# Nanobody replacements against a Chloroflexota LexA DNA-binding domain

Target, a LexA repressor DNA-binding domain-containing protein from Chloroflexota: MSDDNPKNRDRVFEFIVEYKREHDGTAPSIKEIAQSCFLSKSTVKHHLFMLEREKRIRVVGRRAIEVIGGSWDMPDDEG

Starting nanobody: QVQLQESGGGLVQAGGSLRLSCAASAALSRFSGMGWYRQAPGKERAAAAAAFLDGGINAADSVKGRFTISRDNAKNTVYLQMNSLKPEDTAVYYCAARLRSNIGKLYWGQGTQVTVSS

This is the structural model for those sequences.
Amino acid sequence: MSDDNPKNRDRVFEFIVEYKREHDGTAPSIKEIAQSCFLSKSTVKHHLFMLEREKRIRVVGRRAIEVIGGSWDMPDDEG
Amino acid sequence: QVQLQESGGGLVQAGGSLRLSCAASAALSRFSGMGWYRQAPGKERAAAAAAFLDGGINAADSVKGRFTISRDNAKNTVYLQMNSLKPEDTAVYYCAARLRSNIGKLYWGQGTQVTVSS
């Protein structure tokens, strides 16, 4: 329950963004996210699912996560 | 350079309690989060509980309701109160902390052994 709070989702997102910046666009693994955010791997998977539903990321592979940079500027009519 | 010193580990019977302490060499406001990992023999090190500067608390499902994390900012110390201990809680408990400005760096203590006998 505490692991599913919105602050943890933001921590996961911010870690992904900063990790990619420092590693030439390579995304962190589930294990790396979990360890850095004090979360279980299953909770990290849940937050990645939610971040994708919120259109903040797109998961394209094991270490391939796109940060959706333009989705914040779009009108809400796309839902 | 941050140093973390754990204390409070030991041997306890099932159903008992222990309180772990983690004293930091810097003000707790320097860290975005602090908490404990534990590693049982033959297992991966796994997060047990953590407290964040923003007031958030994380706890593993296996310890929820039994472990409580707290802090004393004046003493630069984070506590883990462990109640209703079970043999499966037997592990080395490591304090860990992450600086607010350094996303990739986690500071670790040396670990303290907790052994729960049946």

The target site spanned the N-terminal residues, a helical face running from Lys7 to Glu22, and a helix end and loop from Ala34 to Leu39. Nanobody numbering is sequential along the chain.

All structures and outcomes were computed, and none was tested experimentally. Each variant was made from, and compared with, the best design so far, called the baseline.

## Isoleucine 103 to proline

The starting nanobody had no reliable placement, so CDR3's Ile103 had no assignable contacts. The replacement was predicted to be neutral and was not kept, although proline lay against the target's Glu18.

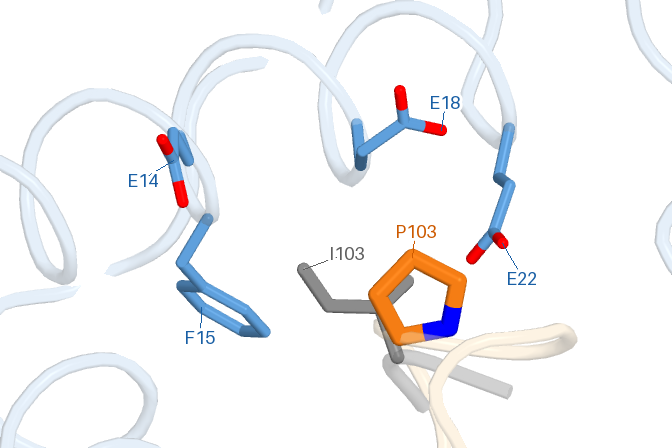
Isoleucine 103 (old side chain, gray) to proline (new, orange), with target Glu14, Phe15, Glu18 and Glu22 in blue. Only one of the repeated predictions is pictured each time, with dashes for its possible hydrogen bonds; the description keeps to bonds found in a majority of the models.

## Leucine 106 to phenylalanine

Leu106, also in CDR3, likewise had no defined partners. This variant scored above the start and became the baseline. Phenylalanine rested against target Gln35, Ser36 and Phe38, where its broad ring probably helped settle the nanobody.

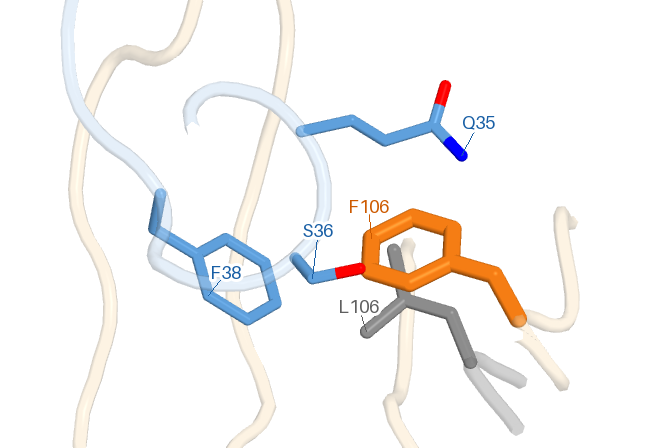
Leucine 106 to phenylalanine, with target Gln35, Ser36 and Phe38.

## Glycine 35 to proline, alanine 59 to leucine

CDR1's Gly35 grazed target Phe38, while the backbone of CDR2's Ala59 hydrogen-bonded to target Ser2 and Asp3. The pair brought a large predicted loss and was discarded. No dependable complex emerged; proline may have distorted the backbone, or leucine crowded the target's N-terminus.

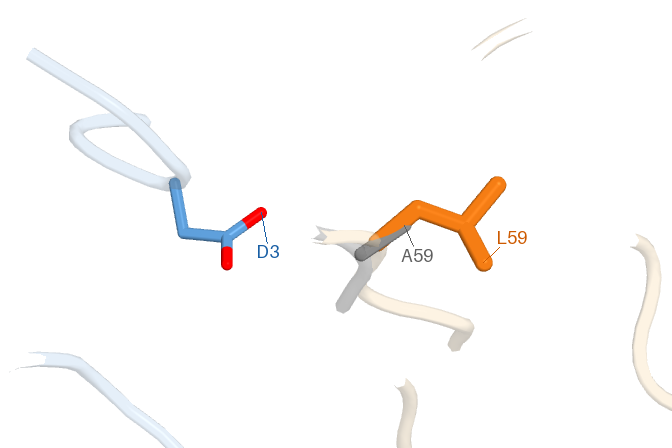
Alanine 59 to leucine, laid onto the earlier pose, with target Asp3.

## Glycine 33 to tryptophan, glycine 35 to leucine

Both CDR1 glycines lightly brushed target Phe38. By the model, the variant was far less likely to bind, and the baseline stood. Its placement became uncertain, perhaps because the added bulk took space that Phe38 needed.

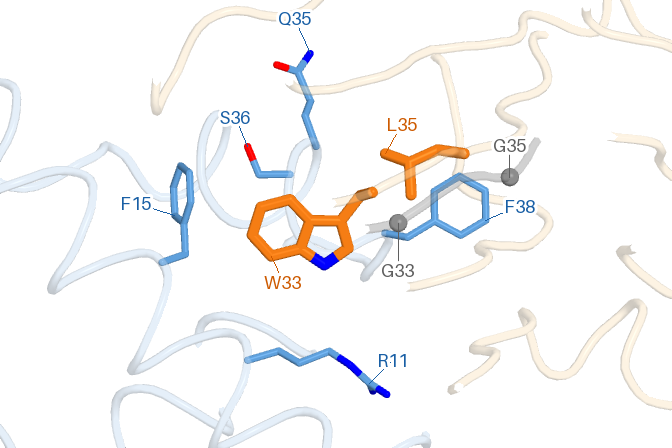
Glycine 33 to tryptophan and glycine 35 to leucine, with target Arg11, Phe15 and Phe38.

## Phenylalanine 52 to tyrosine, asparagine 58 to lysine

In CDR2, Phe52 lay against target Arg11 and Phe38, and Asn58 hydrogen-bonded to target Asn8 and the Cys37 backbone. This variant scored far below the baseline and was dropped. It could not be placed reliably; a buried hydroxyl or a positive charge near Arg11 could each have been responsible.

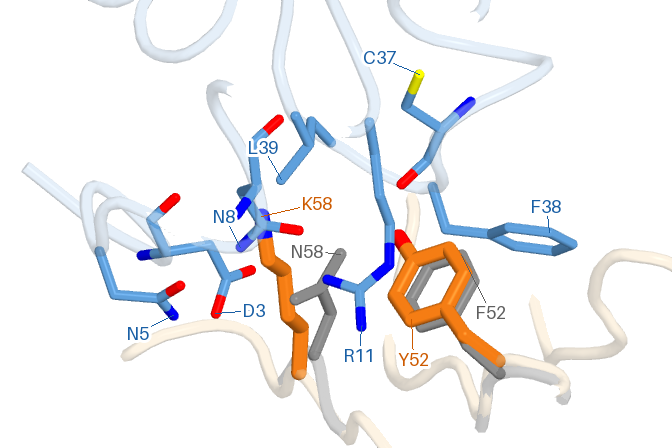
Phenylalanine 52 to tyrosine and asparagine 58 to lysine, laid onto the earlier pose, with target Asn8, Arg11, Cys37 and Phe38.

## Alanine 96 to arginine

CDR3's Ala96 sat against target Phe38. Arginine was predicted to be strongly deleterious, so alanine stayed. The complex lost its defined arrangement, suggesting that a long, charged side chain did not fit beside that ring.

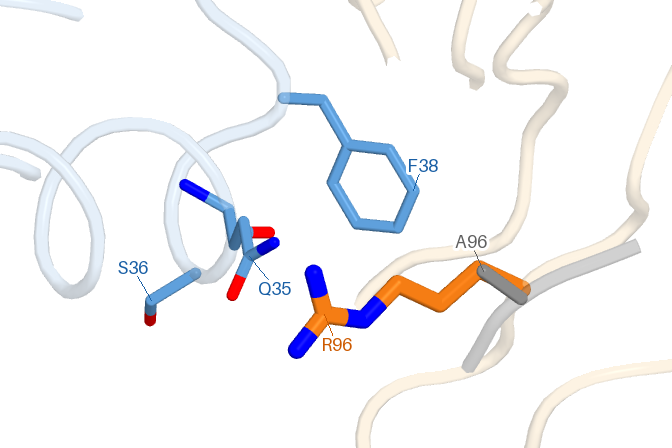
Alanine 96 to arginine, with target Gln35, Ser36 and Phe38.

## Arginine 98 to alanine

Arg98 in CDR3 touched target Ser36 and hydrogen-bonded to its backbone. The variant was expected to be a much stronger binder and became the baseline.

Alanine kept the Ser36 contact without the hydrogen bond. Binder Phe52 gained contact with target Cys37, and the binder's Ile103 backbone bonded to target Glu22, while a salt bridge from binder Glu44 to target Lys41 disappeared. Removing bulk probably let the loops seat better.

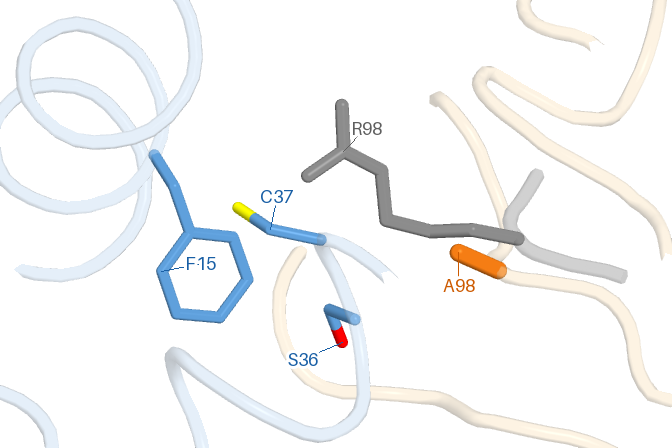
Arginine 98 to alanine, with target Phe15, Ser36 and Cys37.

## Phenylalanine 52 to leucine

Phe52 now spanned target Arg11, Cys37 and Phe38. Leucine gave a predicted loss and was rejected. It reached only Arg11, so a smaller nonpolar side chain apparently could not bridge the helix and loop.

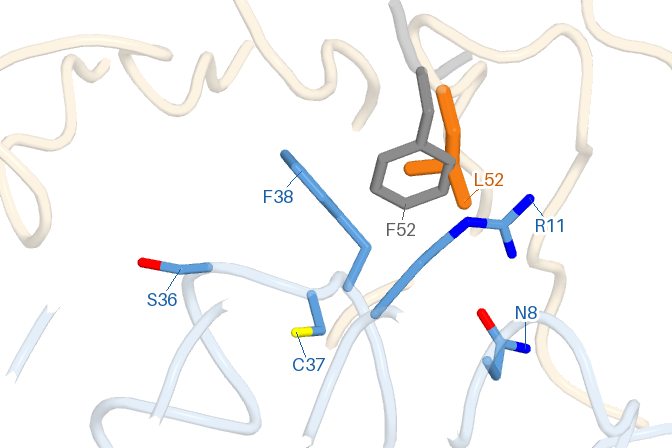
Phenylalanine 52 to leucine, with target Arg11, Cys37 and Phe38.

## Asparagine 58 to tryptophan, isoleucine 103 to threonine

Asn58 bonded to target Asn8 and Cys37. Ile103 covered target Phe15, Glu18, Tyr19 and Glu22, with its backbone bonded to Glu22. Together the replacements scored far below the baseline, and neither was kept.

Tryptophan traded the hydrogen bonds for contact with target Asp3, Phe38 and Leu39. Threonine retained most contacts and added a hydrogen bond to Glu22. Tryptophan's bulk was a plausible cause, but was not isolated.

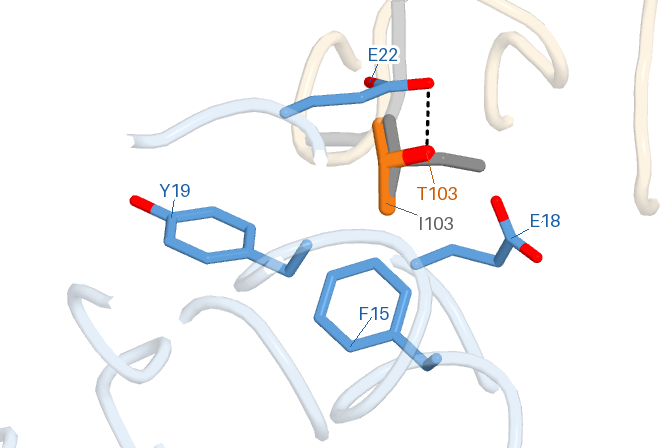
Isoleucine 103 to threonine, with target Phe15, Glu18, Tyr19 and Glu22.

## Isoleucine 103 to tyrosine

Ile103 lay along the target helix from Phe15 to Glu22. Tyrosine scored level with the baseline, which was retained. It preserved the same contacts and backbone bond, suggesting room for a ring but no reward for one.

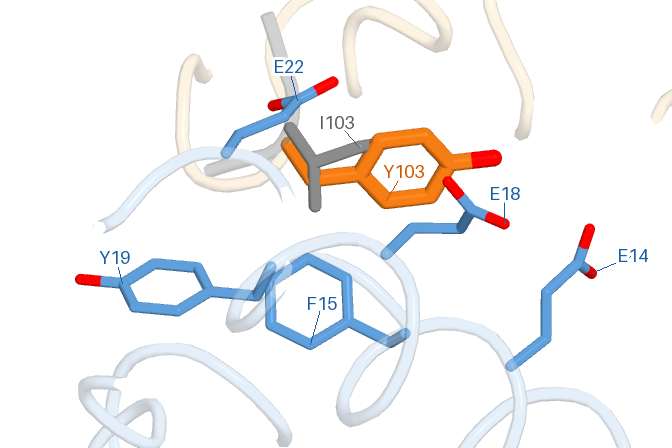
Isoleucine 103 to tyrosine, with target Phe15, Glu18, Tyr19 and Glu22.

## Alanine 59 to aspartate, alanine 98 to leucine

Ala59 shared a backbone hydrogen bond with target Ser2, and Ala98 touched target Ser36. A much weaker binder was expected, and both alanines stayed.

Aspartate only skimmed target Met1 and Ser2, and may have been repelled by the acidic N-terminal stretch. Leucine still met Ser36, but the binder's Phe52 lost Cys37 and its Ile103 lost the Glu22 bond. Both had appeared with Ala98, hinting that bulk there undid the fit.

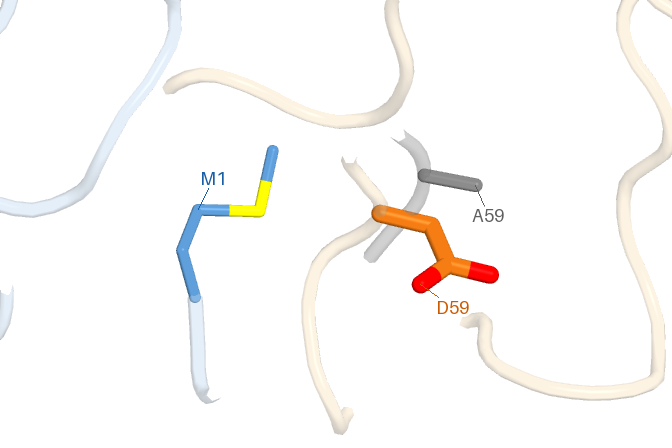
Alanine 59 to aspartate, with target Met1.

## Glycine 104 to lysine

CDR3's Gly104 made faint contact with target Phe15 and Tyr19. Lysine was predicted to be deleterious and was not adopted. It reached target His23, and binder Asp61 gained a bond to the target's Met1 backbone. These contacts did not explain the loss; glycine's flexibility may have mattered.

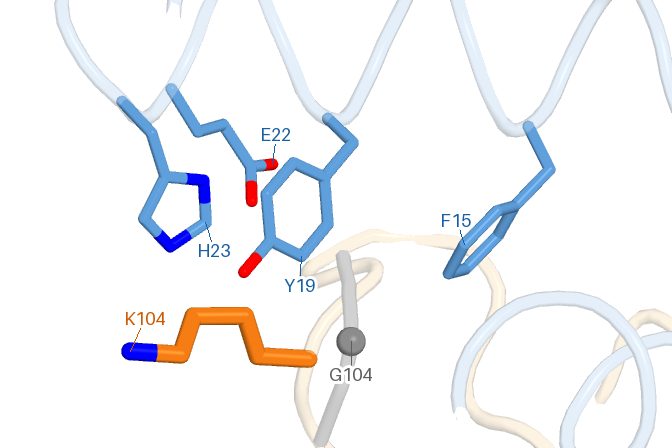
Glycine 104 to lysine, with target Phe15, Tyr19, Glu22 and His23.

## Glycine 35 to leucine, asparagine 58 to glutamine

Gly35 bordered target Phe38, and Asn58 bonded to target Asn8 and Cys37. The model rated this variant far less likely to bind, and it was set aside. As with every variant that replaced Gly35, no reliable placement remained, which suggested crowding there, although Gly35 was never changed alone.

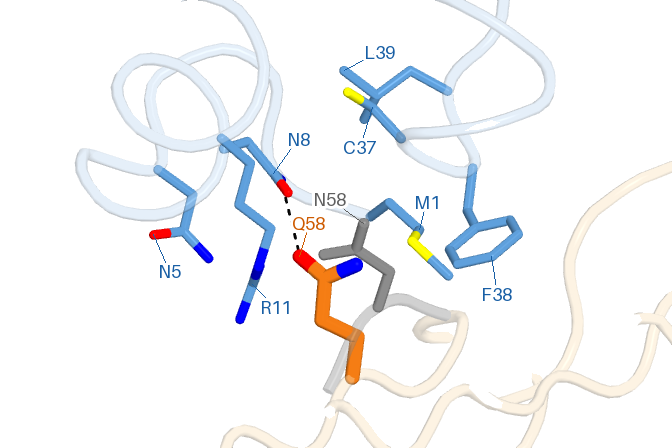
Asparagine 58 to glutamine, with target Asn8, Arg11 and Cys37.

## Aspartate 54 to alanine

CDR2's Asp54 formed a salt bridge with target Arg11. The predicted effect was neutral, and aspartate stayed. Alanine made no lasting contact, but the binder's Gly55 backbone bonded to Arg11, possibly compensating.

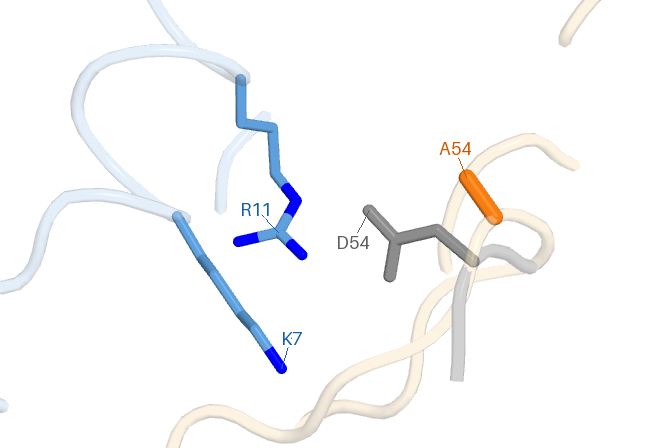
Aspartate 54 to alanine, with target Lys7 and Arg11.

## Phenylalanine 106 to tyrosine

Phe106 covered target Gln35, Ser36 and Phe38. Tyrosine scored below the baseline and was dropped. Only the Gln35 contact survived, perhaps because the ring shifted to accommodate the polar hydroxyl.

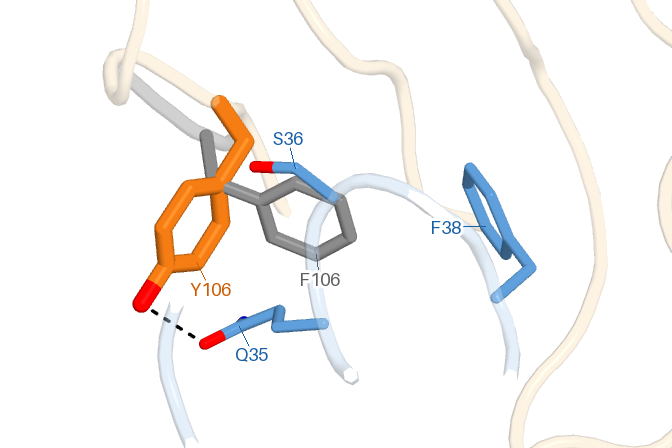
Phenylalanine 106 to tyrosine, with target Gln35, Ser36 and Phe38.

## Leucine 99 to serine, isoleucine 103 to proline

CDR3's Leu99 had no persistent target contact, whereas Ile103 lay along the target's Phe15 to Glu22 face. The pair produced a predicted gain and became the baseline.

Serine also stayed clear of the target. Proline kept Glu18, Tyr19 and Glu22 but lost Phe15 and the backbone bond. The contacts did not account for the gain, which might have reflected a better loop shape.

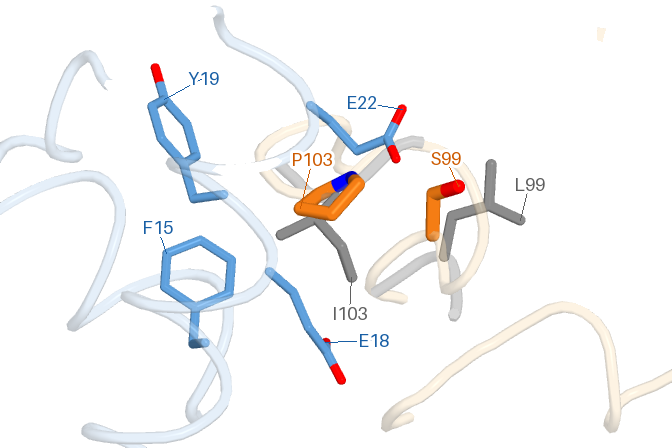
Leucine 99 to serine and isoleucine 103 to proline, with target Phe15, Glu18, Tyr19 and Glu22.

## Isoleucine 57 to threonine, proline 103 to isoleucine

CDR2's Ile57 had no regular partner, and Pro103 touched target Glu18, Tyr19 and Glu22. The variant was about as likely to bind, by the model, so the baseline held.

Threonine grazed target Arg11, while isoleucine restored the Phe15 contact and Glu22 bond. Proline therefore looked dispensable, hinting that Ser99 had contributed to the preceding gain, though Thr57 clouded the comparison.

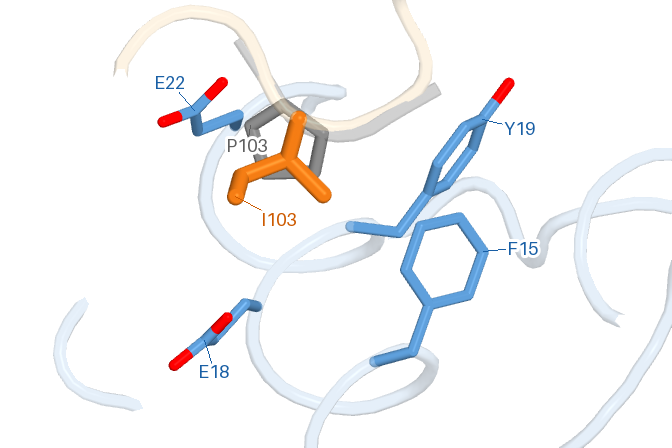
Proline 103 to isoleucine, with target Phe15, Glu18, Tyr19 and Glu22.

## Asparagine 58 to histidine

Asn58 still bonded to target Asn8 and the Cys37 backbone. Histidine was predicted to be neutral and was not carried forward. It lay against target Asp3 and Leu39 instead, suggesting that modest packing could stand in for those bonds.

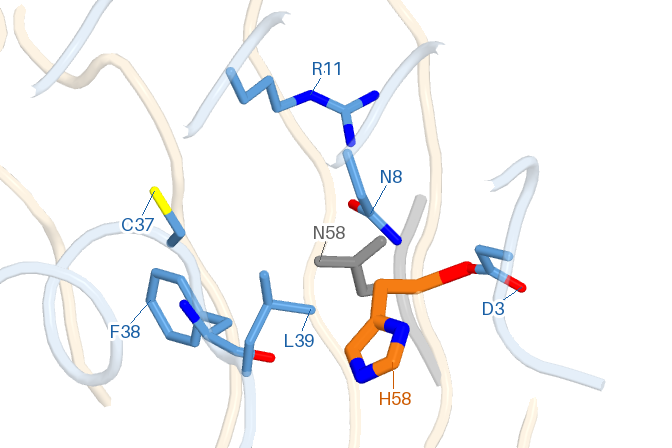
Asparagine 58 to histidine, with target Asp3, Asn8, Cys37 and Leu39.

## Phenylalanine 52 to histidine, aspartate 54 to threonine

Phe52 contacted target Arg11, Cys37 and Phe38, and Asp54 paired with Arg11. This variant was expected to be a weaker binder and was rejected.

Histidine kept all of those partners, threonine only brushed Arg11, and binder Asn58 gained a bond to the target's Phe38 backbone. Since alanine had been tolerated at 54, the more polar ring at 52 was the likelier cause.

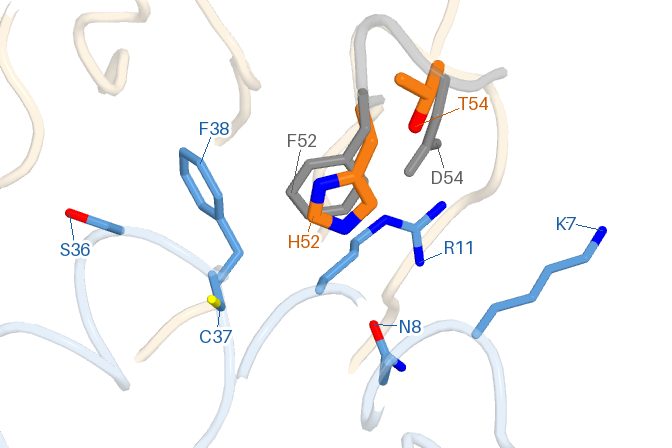
Phenylalanine 52 to histidine and aspartate 54 to threonine, with target Arg11, Cys37 and Phe38.

## The resulting design

The best design carried leucine 106 to phenylalanine, arginine 98 to alanine, leucine 99 to serine and isoleucine 103 to proline. It scored far above the start, with a moderately confident predicted interface.

Its sequence: QVQLQESGGGLVQAGGSLRLSCAASAALSRFSGMGWYRQAPGKERAAAAAAFLDGGINAADSVKGRFTISRDNAKNTVYLQMNSLKPEDTAVYYCAAASRSNPGKFYWGQGTQVTVSS

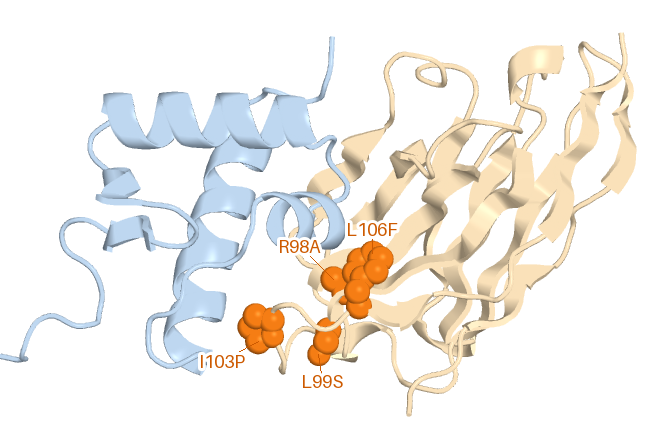
The final complex, with the target pale blue, the nanobody pale orange and side chains differing from the start as orange spheres.

## What the predictions favored

The interface centered on target Gln35 to Phe38. The binder surrounded Phe38 with Tyr37, Ala47, Ala50, Phe52, Ala96 and Phe106, while its framework Tyr37 bonded to the Gln35 backbone and Trp108 lay against Gln35.

The predictions favored phenylalanine at binder positions 52 and 106, alanine at 96 and 98, and glycine at 104. On evidence from paired replacements only, they also favored Gly33, Gly35, Ala59 and Ser99. Other positions were more forgiving: 103 accepted isoleucine, proline or tyrosine, 58 asparagine or histidine, and 54 aspartate or alanine.

The main things to avoid were bulk or charge in the small positions near target Ser36 and Phe38, and smaller or more polar substitutes for the phenylalanines. Close, nonpolar fit appeared to matter more than any individual hydrogen bond or salt bridge.